# Side-chain replacements in a minibinder against phospholipase A2

The target is phospholipase A2 from Iguania.

Target sequence: MTNKIALFEYTSYGCHCGLGGRGQPRDATDRCCFTHDCCYGKLKDCKTTTDKYKYTIKDGVITCGEGTSCEKQICECDKAAALCFKDNLKTYDEKYRFYLDTQCNEKPPSC

Starting binder: QPFFLFHGKNAYIRLPGNDGVVFEVNVSLDDLLRDVRERLLEIFYNYVKSKGVPLSLYYEFRREAHKMLTVRDLVKVFLKYVEKVELLQ

Computed backbone of the complex, before any changes:
Amino acid sequence: MTNKIALFEYTSYGCHCGLGGRGQPRDATDRCCFTHDCCYGKLKDCKTTTDKYKYTIKDGVITCGEGTSCEKQICECDKAAALCFKDNLKTYDEKYRFYLDTQCNEKPPSC
Amino acid sequence: QPFFLFHGKNAYIRLPGNDGVVFEVNVSLDDLLRDVRERLLEIFYNYVKSKGVPLSLYYEFRREAHKMLTVRDLVKVFLKYVEKVELLQ
């Protein structure tokens, strides 16, 4: 399995993975993305899309490195999403890849 | 290796071509659909040419892109076709 496959598995999954989000999450993996969106939403004074952070990976464990408060918090959001994806691989469903938002019309949950 | 960063209404997409060429695009859900479609069609055409894969992938993407009714779904179709290019490498 290549990193290219891992990257694409989550870029457009369900109703909340990737760009934007609306409706109810489809499954546990989609809920990971919903939670990640909420995590970023708490960082109102941070540039979550452009601010870079330092991290290390050792034996599959992600450790967020030094940086500004924003950078550390952004890193923790991304770390949590990565762990969430890993924890829910068993229910990952290919039918939700490239899932169109015409099917995401429910009221979204609260963060 | 393609790089994608998504936050709220905004996406940053970075696609490595051949010979150090890089294609970058920023998309917002607030952008006009027509403008995003035009930008993504241009980027994908050049990406396909740079990677040396069949132009049929570009024409397939173009056909699907014109069916999309939202910026979000347009970006999803774009990502689908980027994956197709990368799987041919």

Every structure here, and every judgment that a change strengthens, weakens or preserves binding, comes from computation rather than measurement.

## 1. R72Q and E83N

In the R72Q/E83N candidate, predicted recognition of the target is far poorer than in the parent, the starting binder. On the parent's helix 3, R72 forms a salt bridge with target D101, and E83 another with target R97. The candidate has no reliable pose. Neutral amides cannot keep those ion pairs, a plausible cause, though the two losses cannot be separated.

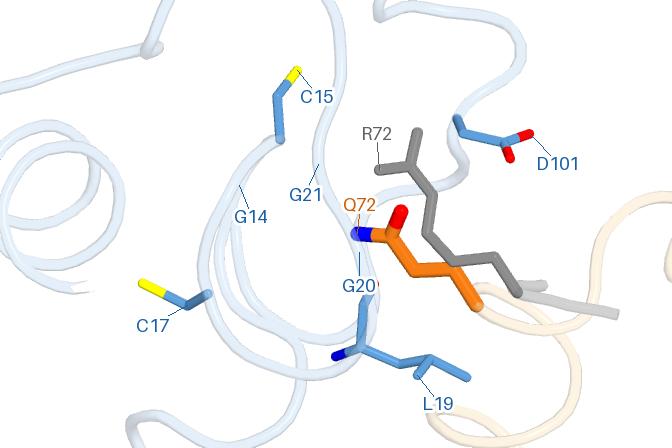
R72Q overlaid on the parent's pose near target C15 and D101, with the old side chain gray, the new one orange and target residues blue. Each close-up shows one of several predicted models, with close polar atoms joined by dashes; the text goes by what most predictions agree on, which may be fewer bonds.

## 2. D73Y

Carrying D73Y, the design is expected to bind much more weakly than the parent. D73, also on helix 3, touches target L100 and hydrogen-bonds to the backbone of target D101, despite their like charges. Tyrosine removes that repulsion, yet no convincing complex emerges, perhaps because the ring is too bulky here.

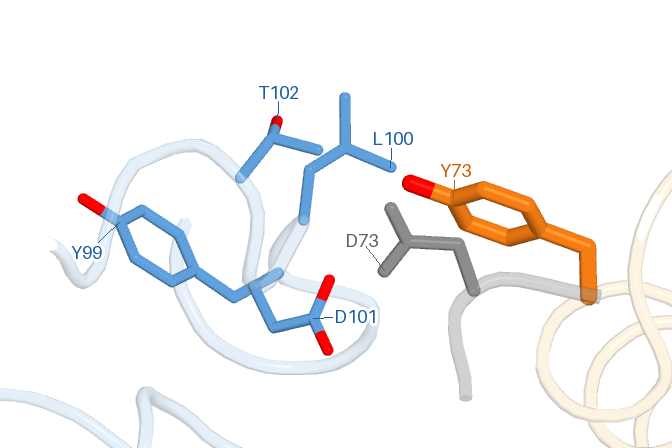
D73Y beside target L100 and D101.

## 3. K80E and E83D

The computed effect of K80E with E83D is a large drop in target engagement. The parent's K80 lies against target F98, while E83 reaches target R97. The candidate cannot be placed with confidence, and either the reversed charge or the shortened acid could be responsible.

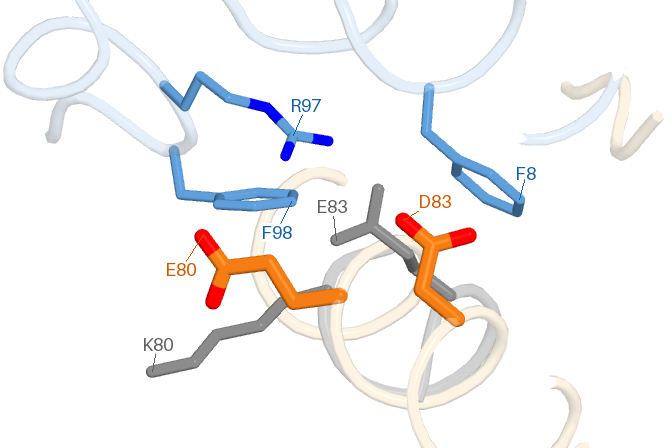
K80E and E83D overlaid on the parent's pose near target F8, R97 and F98.

## 4. F4L and G8A

With F4L and G8A, the binder is predicted to hold the target far less firmly. F4, on strand 1, contacts target F8 and T11, and the binder's loop residue G8 makes a main-chain hydrogen bond with target G20. The new pose is uncertain; leucine may cover less surface, or alanine may restrict the loop.

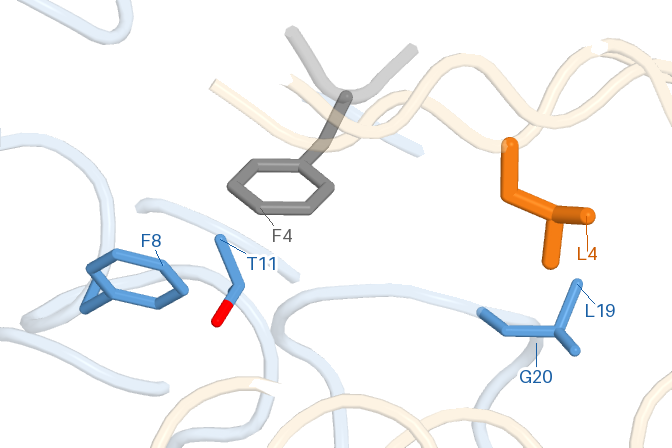
F4L overlaid on the parent's pose near target F8 and T11.

## 5. F6E

Following F6E, the modelled complex is less stable. F6, on strand 1, rests against target T11, G18 and L19, whereas glutamate only grazes target T49. The binder shifts, and its P2 and F4 leave target F8. A carboxylate is probably ill suited to the largely nonpolar patch that the ring covers.

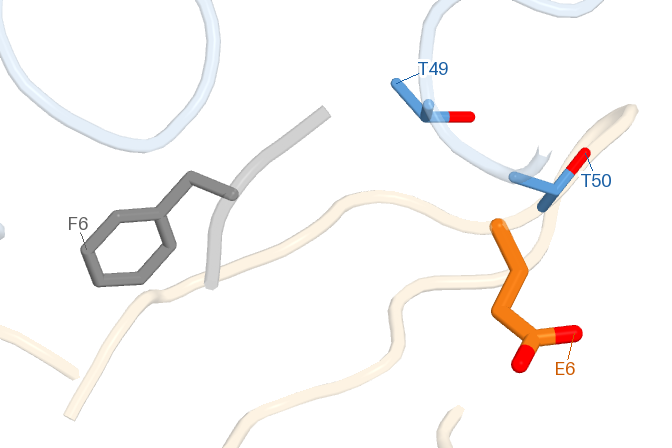
F6E near target T49 and T50, with the parent overlaid on the new pose.

## 6. H7K and K80R

In the H7K/K80R candidate, computed recognition is poorer than in the parent. H7, on strand 1, touches target Y40 and T49 and hydrogen-bonds to target T48, while K80 meets target F98. Lysine may be a poor substitute for the compact ring, but without a dependable pose the cause stays open.

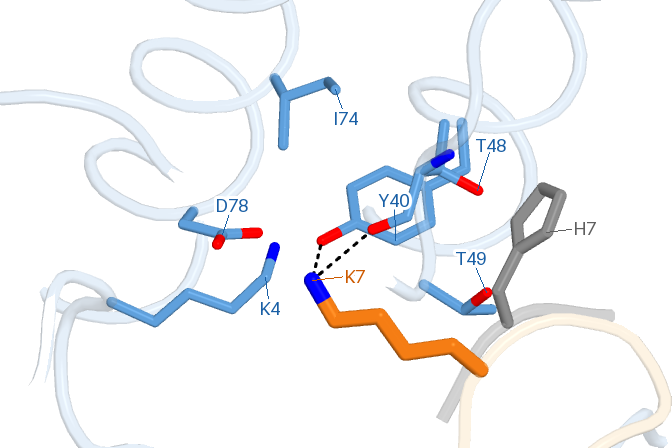
H7K near target Y40, T48 and T49.

## 7. D73S

Carrying D73S, the design is predicted to be a weaker binder than the parent. Its placement is uncertain, but serine may be too short to keep aspartate's contacts with target L100 and D101. As with tyrosine, simply removing the charge is not enough.

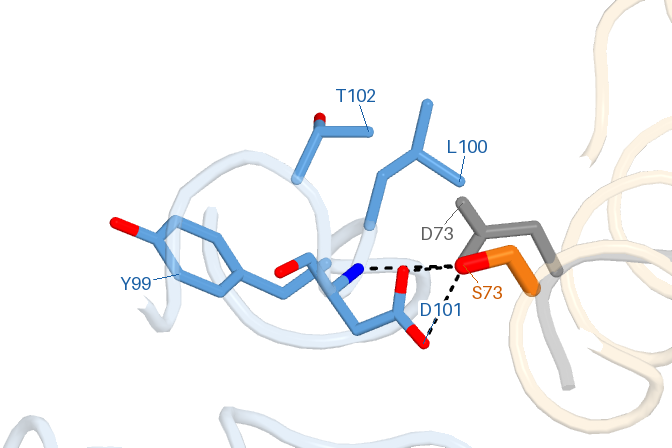
D73S beside target L100 and D101.

## 8. D73N and K76Y

Together, D73N and K76Y improve predicted target engagement, and this candidate becomes the parent. N73 keeps the hydrogen bond to the backbone of target D101 and replaces the repulsion with a bond to its side chain. On helix 3, Y76 retains lysine's contacts with target S12 and Y99 and adds target F98. Its hydrogen bonds go to the target backbone at C17 and L19 instead of G14 and Y99. Both changes look favorable, though this pair alone cannot apportion the gain.

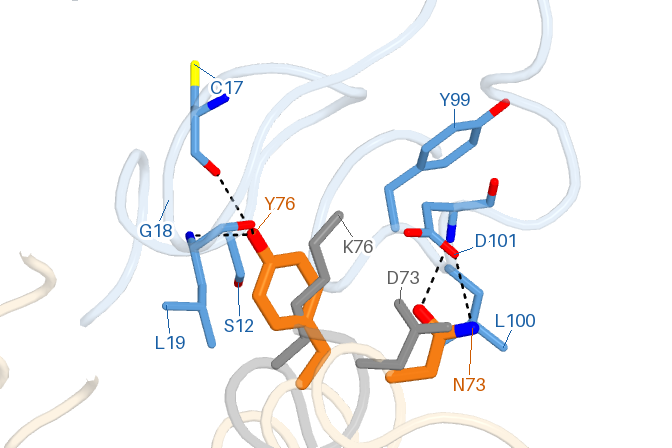
D73N and K76Y among target S12, C17, L19, Y99 and D101.

## 9. N73L and Y76R

With N73L and Y76R, the binder's predicted hold is far weaker than the new parent's, and no trustworthy pose emerges. Leucine cannot reproduce the amide's hydrogen bonding to target D101, and arginine lacks the ring that lies against target F98 and Y99. Either loss could matter.

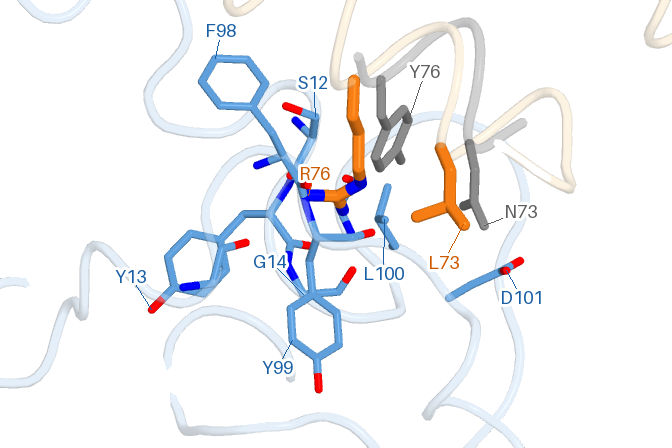
N73L and Y76R overlaid on the parent's pose near target S12, F98, Y99 and D101.

## 10. F6I

Following F6I, the computed complex is more stable, and the replacement is kept. Isoleucine gives up target T11 here but still touches target G18 and L19. Nearby, two contacts of the starting design return: binder H7 with target Y40, and the main-chain bond from binder G8 to target G20. The smaller, β-branched hydrophobe may let the strand seat better.

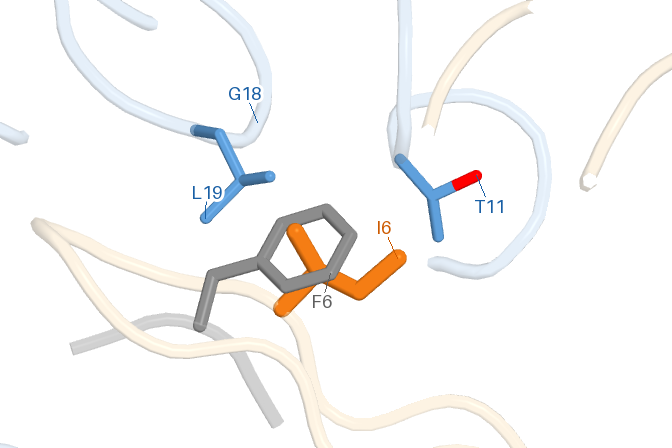
F6I beside target T11, G18 and L19.

## 11. Y76K

In the Y76K candidate, predicted recognition is far poorer than in the parent. Lysine finds hydrogen bonds to the target backbone at S12, G14 and Y99, but loses tyrosine's bonds to target C17 and L19 and its packing against target L19 and F98. This reversion isolates Y76 as a major contributor, probably because a rigid ring both fills the space and positions its hydroxyl.

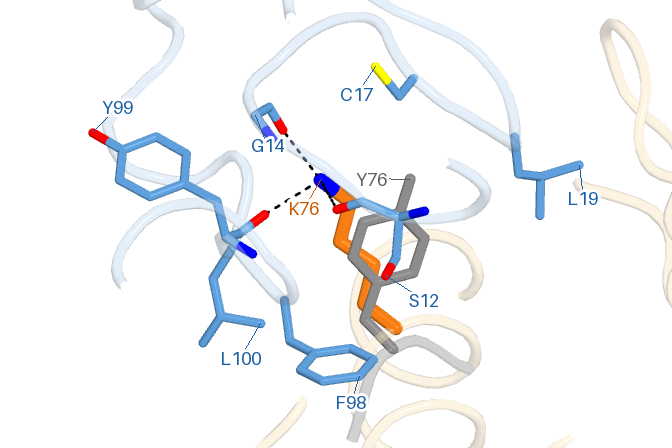
Y76K among target S12, G14, C17, L19, F98 and Y99.

## 12. H7F and R39D

Carrying H7F and R39D, the design is expected to bind much more weakly. The parent's H7 rests on target Y40 and T49, while R39, on helix 1, makes no lasting target contact. The candidate's pose is unresolved. Histidine's polarity may matter, or the charge reversal may disturb the binder itself.

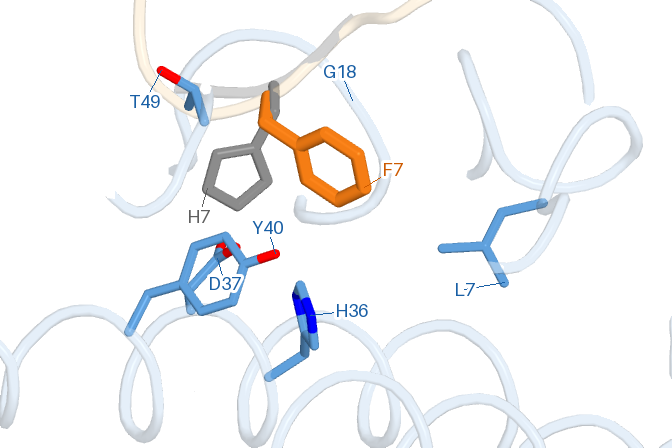
H7F near target H36, D37, Y40 and T49.

## 13. N73K and E83I

The modelled effect of N73K with E83I is sharply reduced engagement. Lysine could in principle pair with target D101, but no credible complex supports that. Losing asparagine's hydrogen bonds there, or E83's salt bridge to target R97, may account for the decline.

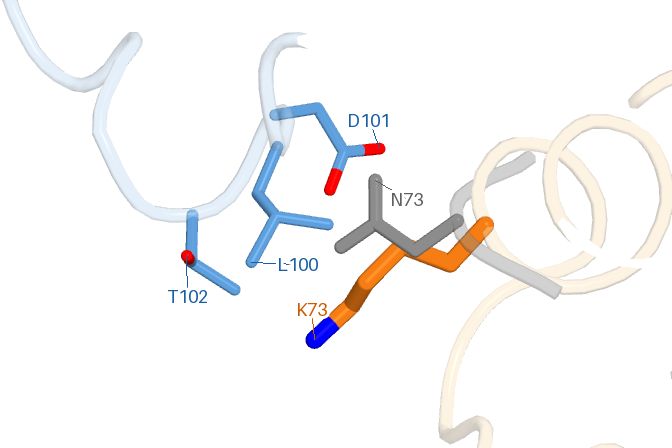
N73K beside target L100, D101 and T102.

## 14. K80R and E83L

With K80R and E83L, the binder is computed to hold the target less firmly. Both positions still touch target F98, and R80 adds a bond to its backbone and a contact with target L100. However, the salt bridge to target R97 goes, and binder H7, G8 and A11 lose target Y40, G20 and L19, respectively. Those losses apparently outweigh the local gains.

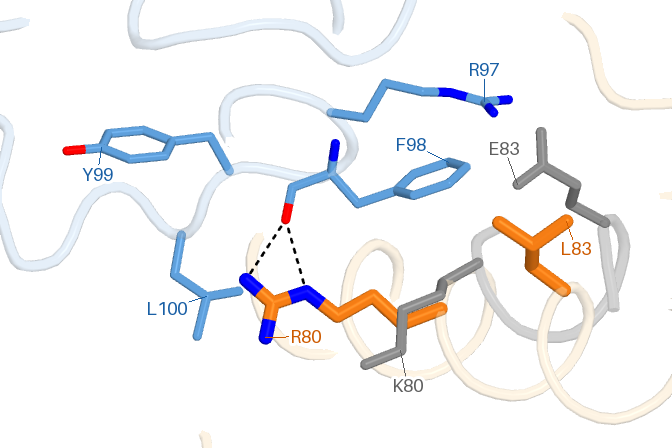
K80R and E83L near target R97, F98 and L100.

## 15. L55E and V82F

Following L55E and V82F, the predicted complex is more stable, and both replacements pass into the parent. V82, on helix 3, has no persistent target contact, whereas phenylalanine reaches target F8. Binder H7 gains a hydrogen bond to target D37, and R72 trades its salt bridge with target D101 for a bond to the backbone of target L19. Position 55, on helix 2, makes no steady contact in either form, so aromatic packing is the likelier explanation, although it is not tested alone.

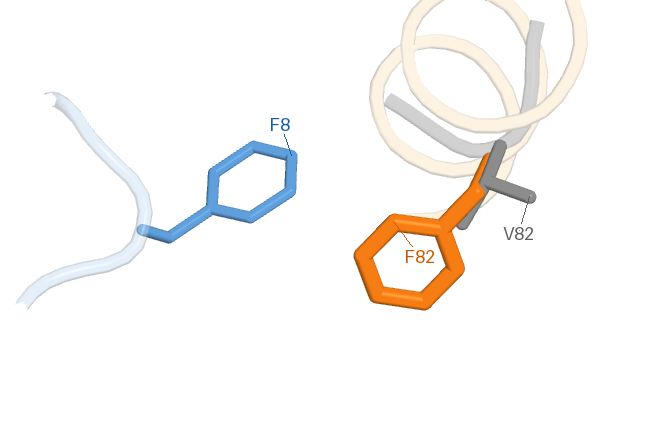
V82F beside target F8.

## 16. N10Y and A11S

In the N10Y/A11S candidate, modelled recognition is far poorer than in the parent. On strand 2, A11 sits against target L19 and N10 just brushes it; afterwards, S11 hardly reaches it and Y10 has no settled partner. The binder shifts, taking I6 off target G18 and L19 and F4 off target F8. Added bulk or polarity may spoil the fit around the target's leucine.

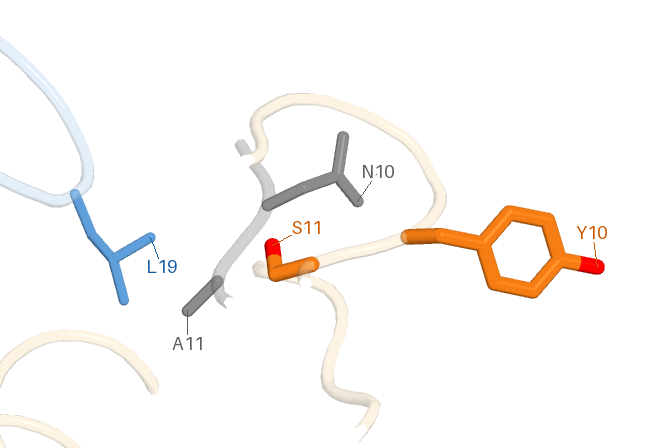
N10Y and A11S near target L19, with the parent overlaid on the new pose.

## 17. K80H

Carrying K80H, the design is predicted to be a far weaker binder. K80 lies against target F98, and the shorter, stiffer histidine may be unable to follow the same path. With no reliable pose, the contacts do not explain the size of the loss.

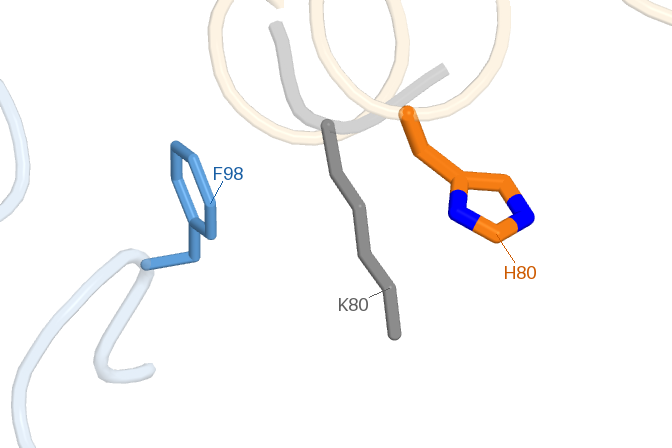
K80H beside target F98.

## 18. Y76K and L79F

Together, Y76K and L79F greatly reduce computed engagement. The parent's L79, on helix 3, touches target F8 and F98, and Y76 bridges target L19 and F98. The candidate has no well-defined pose. Since Y76K is already very costly alone, this says little about phenylalanine at 79.

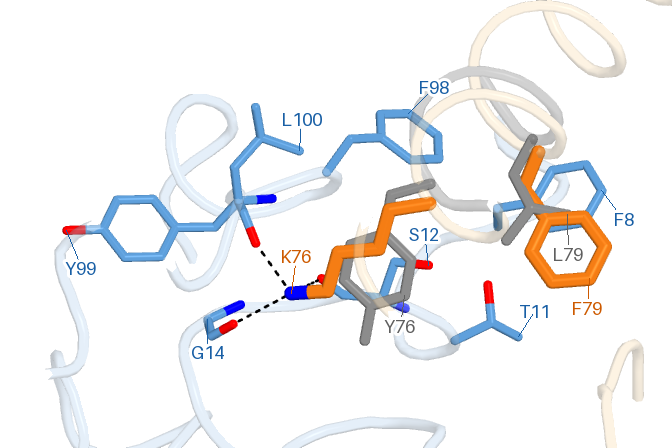
Y76K and L79F near target F8, S12, F98 and Y99.

## 19. F3S and I6Y

With F3S and I6Y, the binder is expected to grip the target less firmly. On strand 1, serine loses F3's contact with target T2. Y6 keeps isoleucine's contacts with target T11, G18 and L19 and adds a bond to the T11 backbone, but binder H7 and G8 lose their bonds to target D37 and G20. The larger ring may unseat its neighbors, as phenylalanine seems to, though F3S could also contribute.

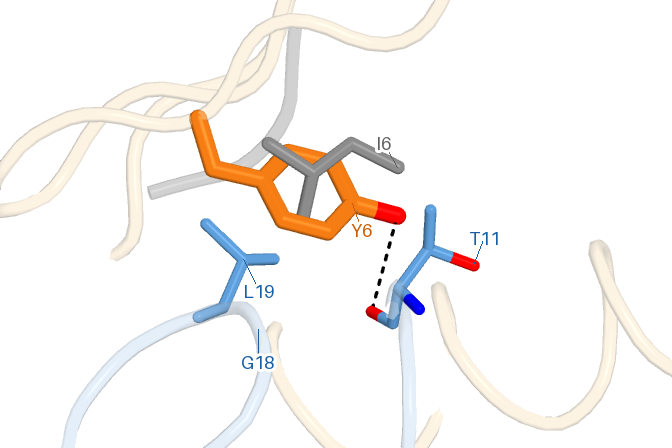
I6Y beside target T11, G18 and L19.

## What the target wants from a binder

The best design is candidate 15, which carries F6I, L55E, D73N, K76Y and V82F and is predicted to bind far better than the start.

Final binder: QPFFLIHGKNAYIRLPGNDGVVFEVNVSLDDLLRDVRERLLEIFYNYVKSKGVPESLYYEFRREAHKMLTVRNLVYVFLKYFEKVELLQ

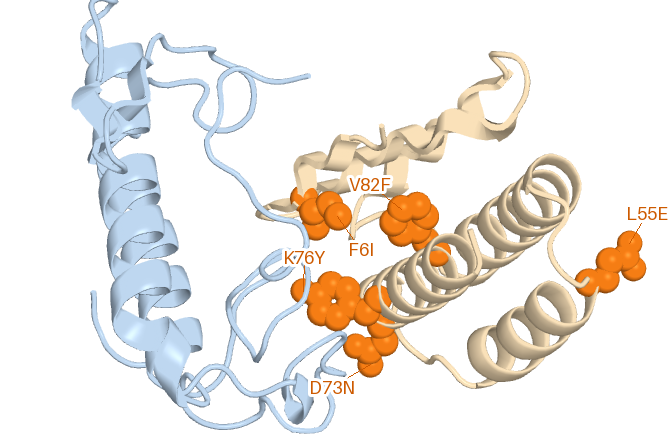
The final complex, with the target pale blue, the binder pale orange and side chains that differ from the start as orange spheres.

On the binder's helix 3, the predictions favor tyrosine at 76, packed between the target loops bearing L19 and F98 and hydrogen-bonded to the backbone. At 73 they favor asparagine, a compact neutral partner for target D101, although its gain is seen only alongside Y76. The best model also has R72 bonding to the target backbone, K80 against target F98, E83 paired with target R97, and hydrophobic L79 and F82 against target F8. Positions 72, 79, 82 and 83 change only in pairs, so their preferences are less certain.

On the binder's strands, the predictions favor a medium-sized hydrophobe, isoleucine, at 6, against target G18 and L19. More tentatively, they support aromatic rings at 3 and 4, histidine at 7 facing target D37 and Y40, glycine in the loop at 8, and a small nonpolar residue at 11.

They argue against an acid at 6, tyrosine or serine at 73, lysine at 76 and histidine at 80. They also disfavor replacements that gain a local hydrogen bond while loosening the binder's fit around target L19 and G20.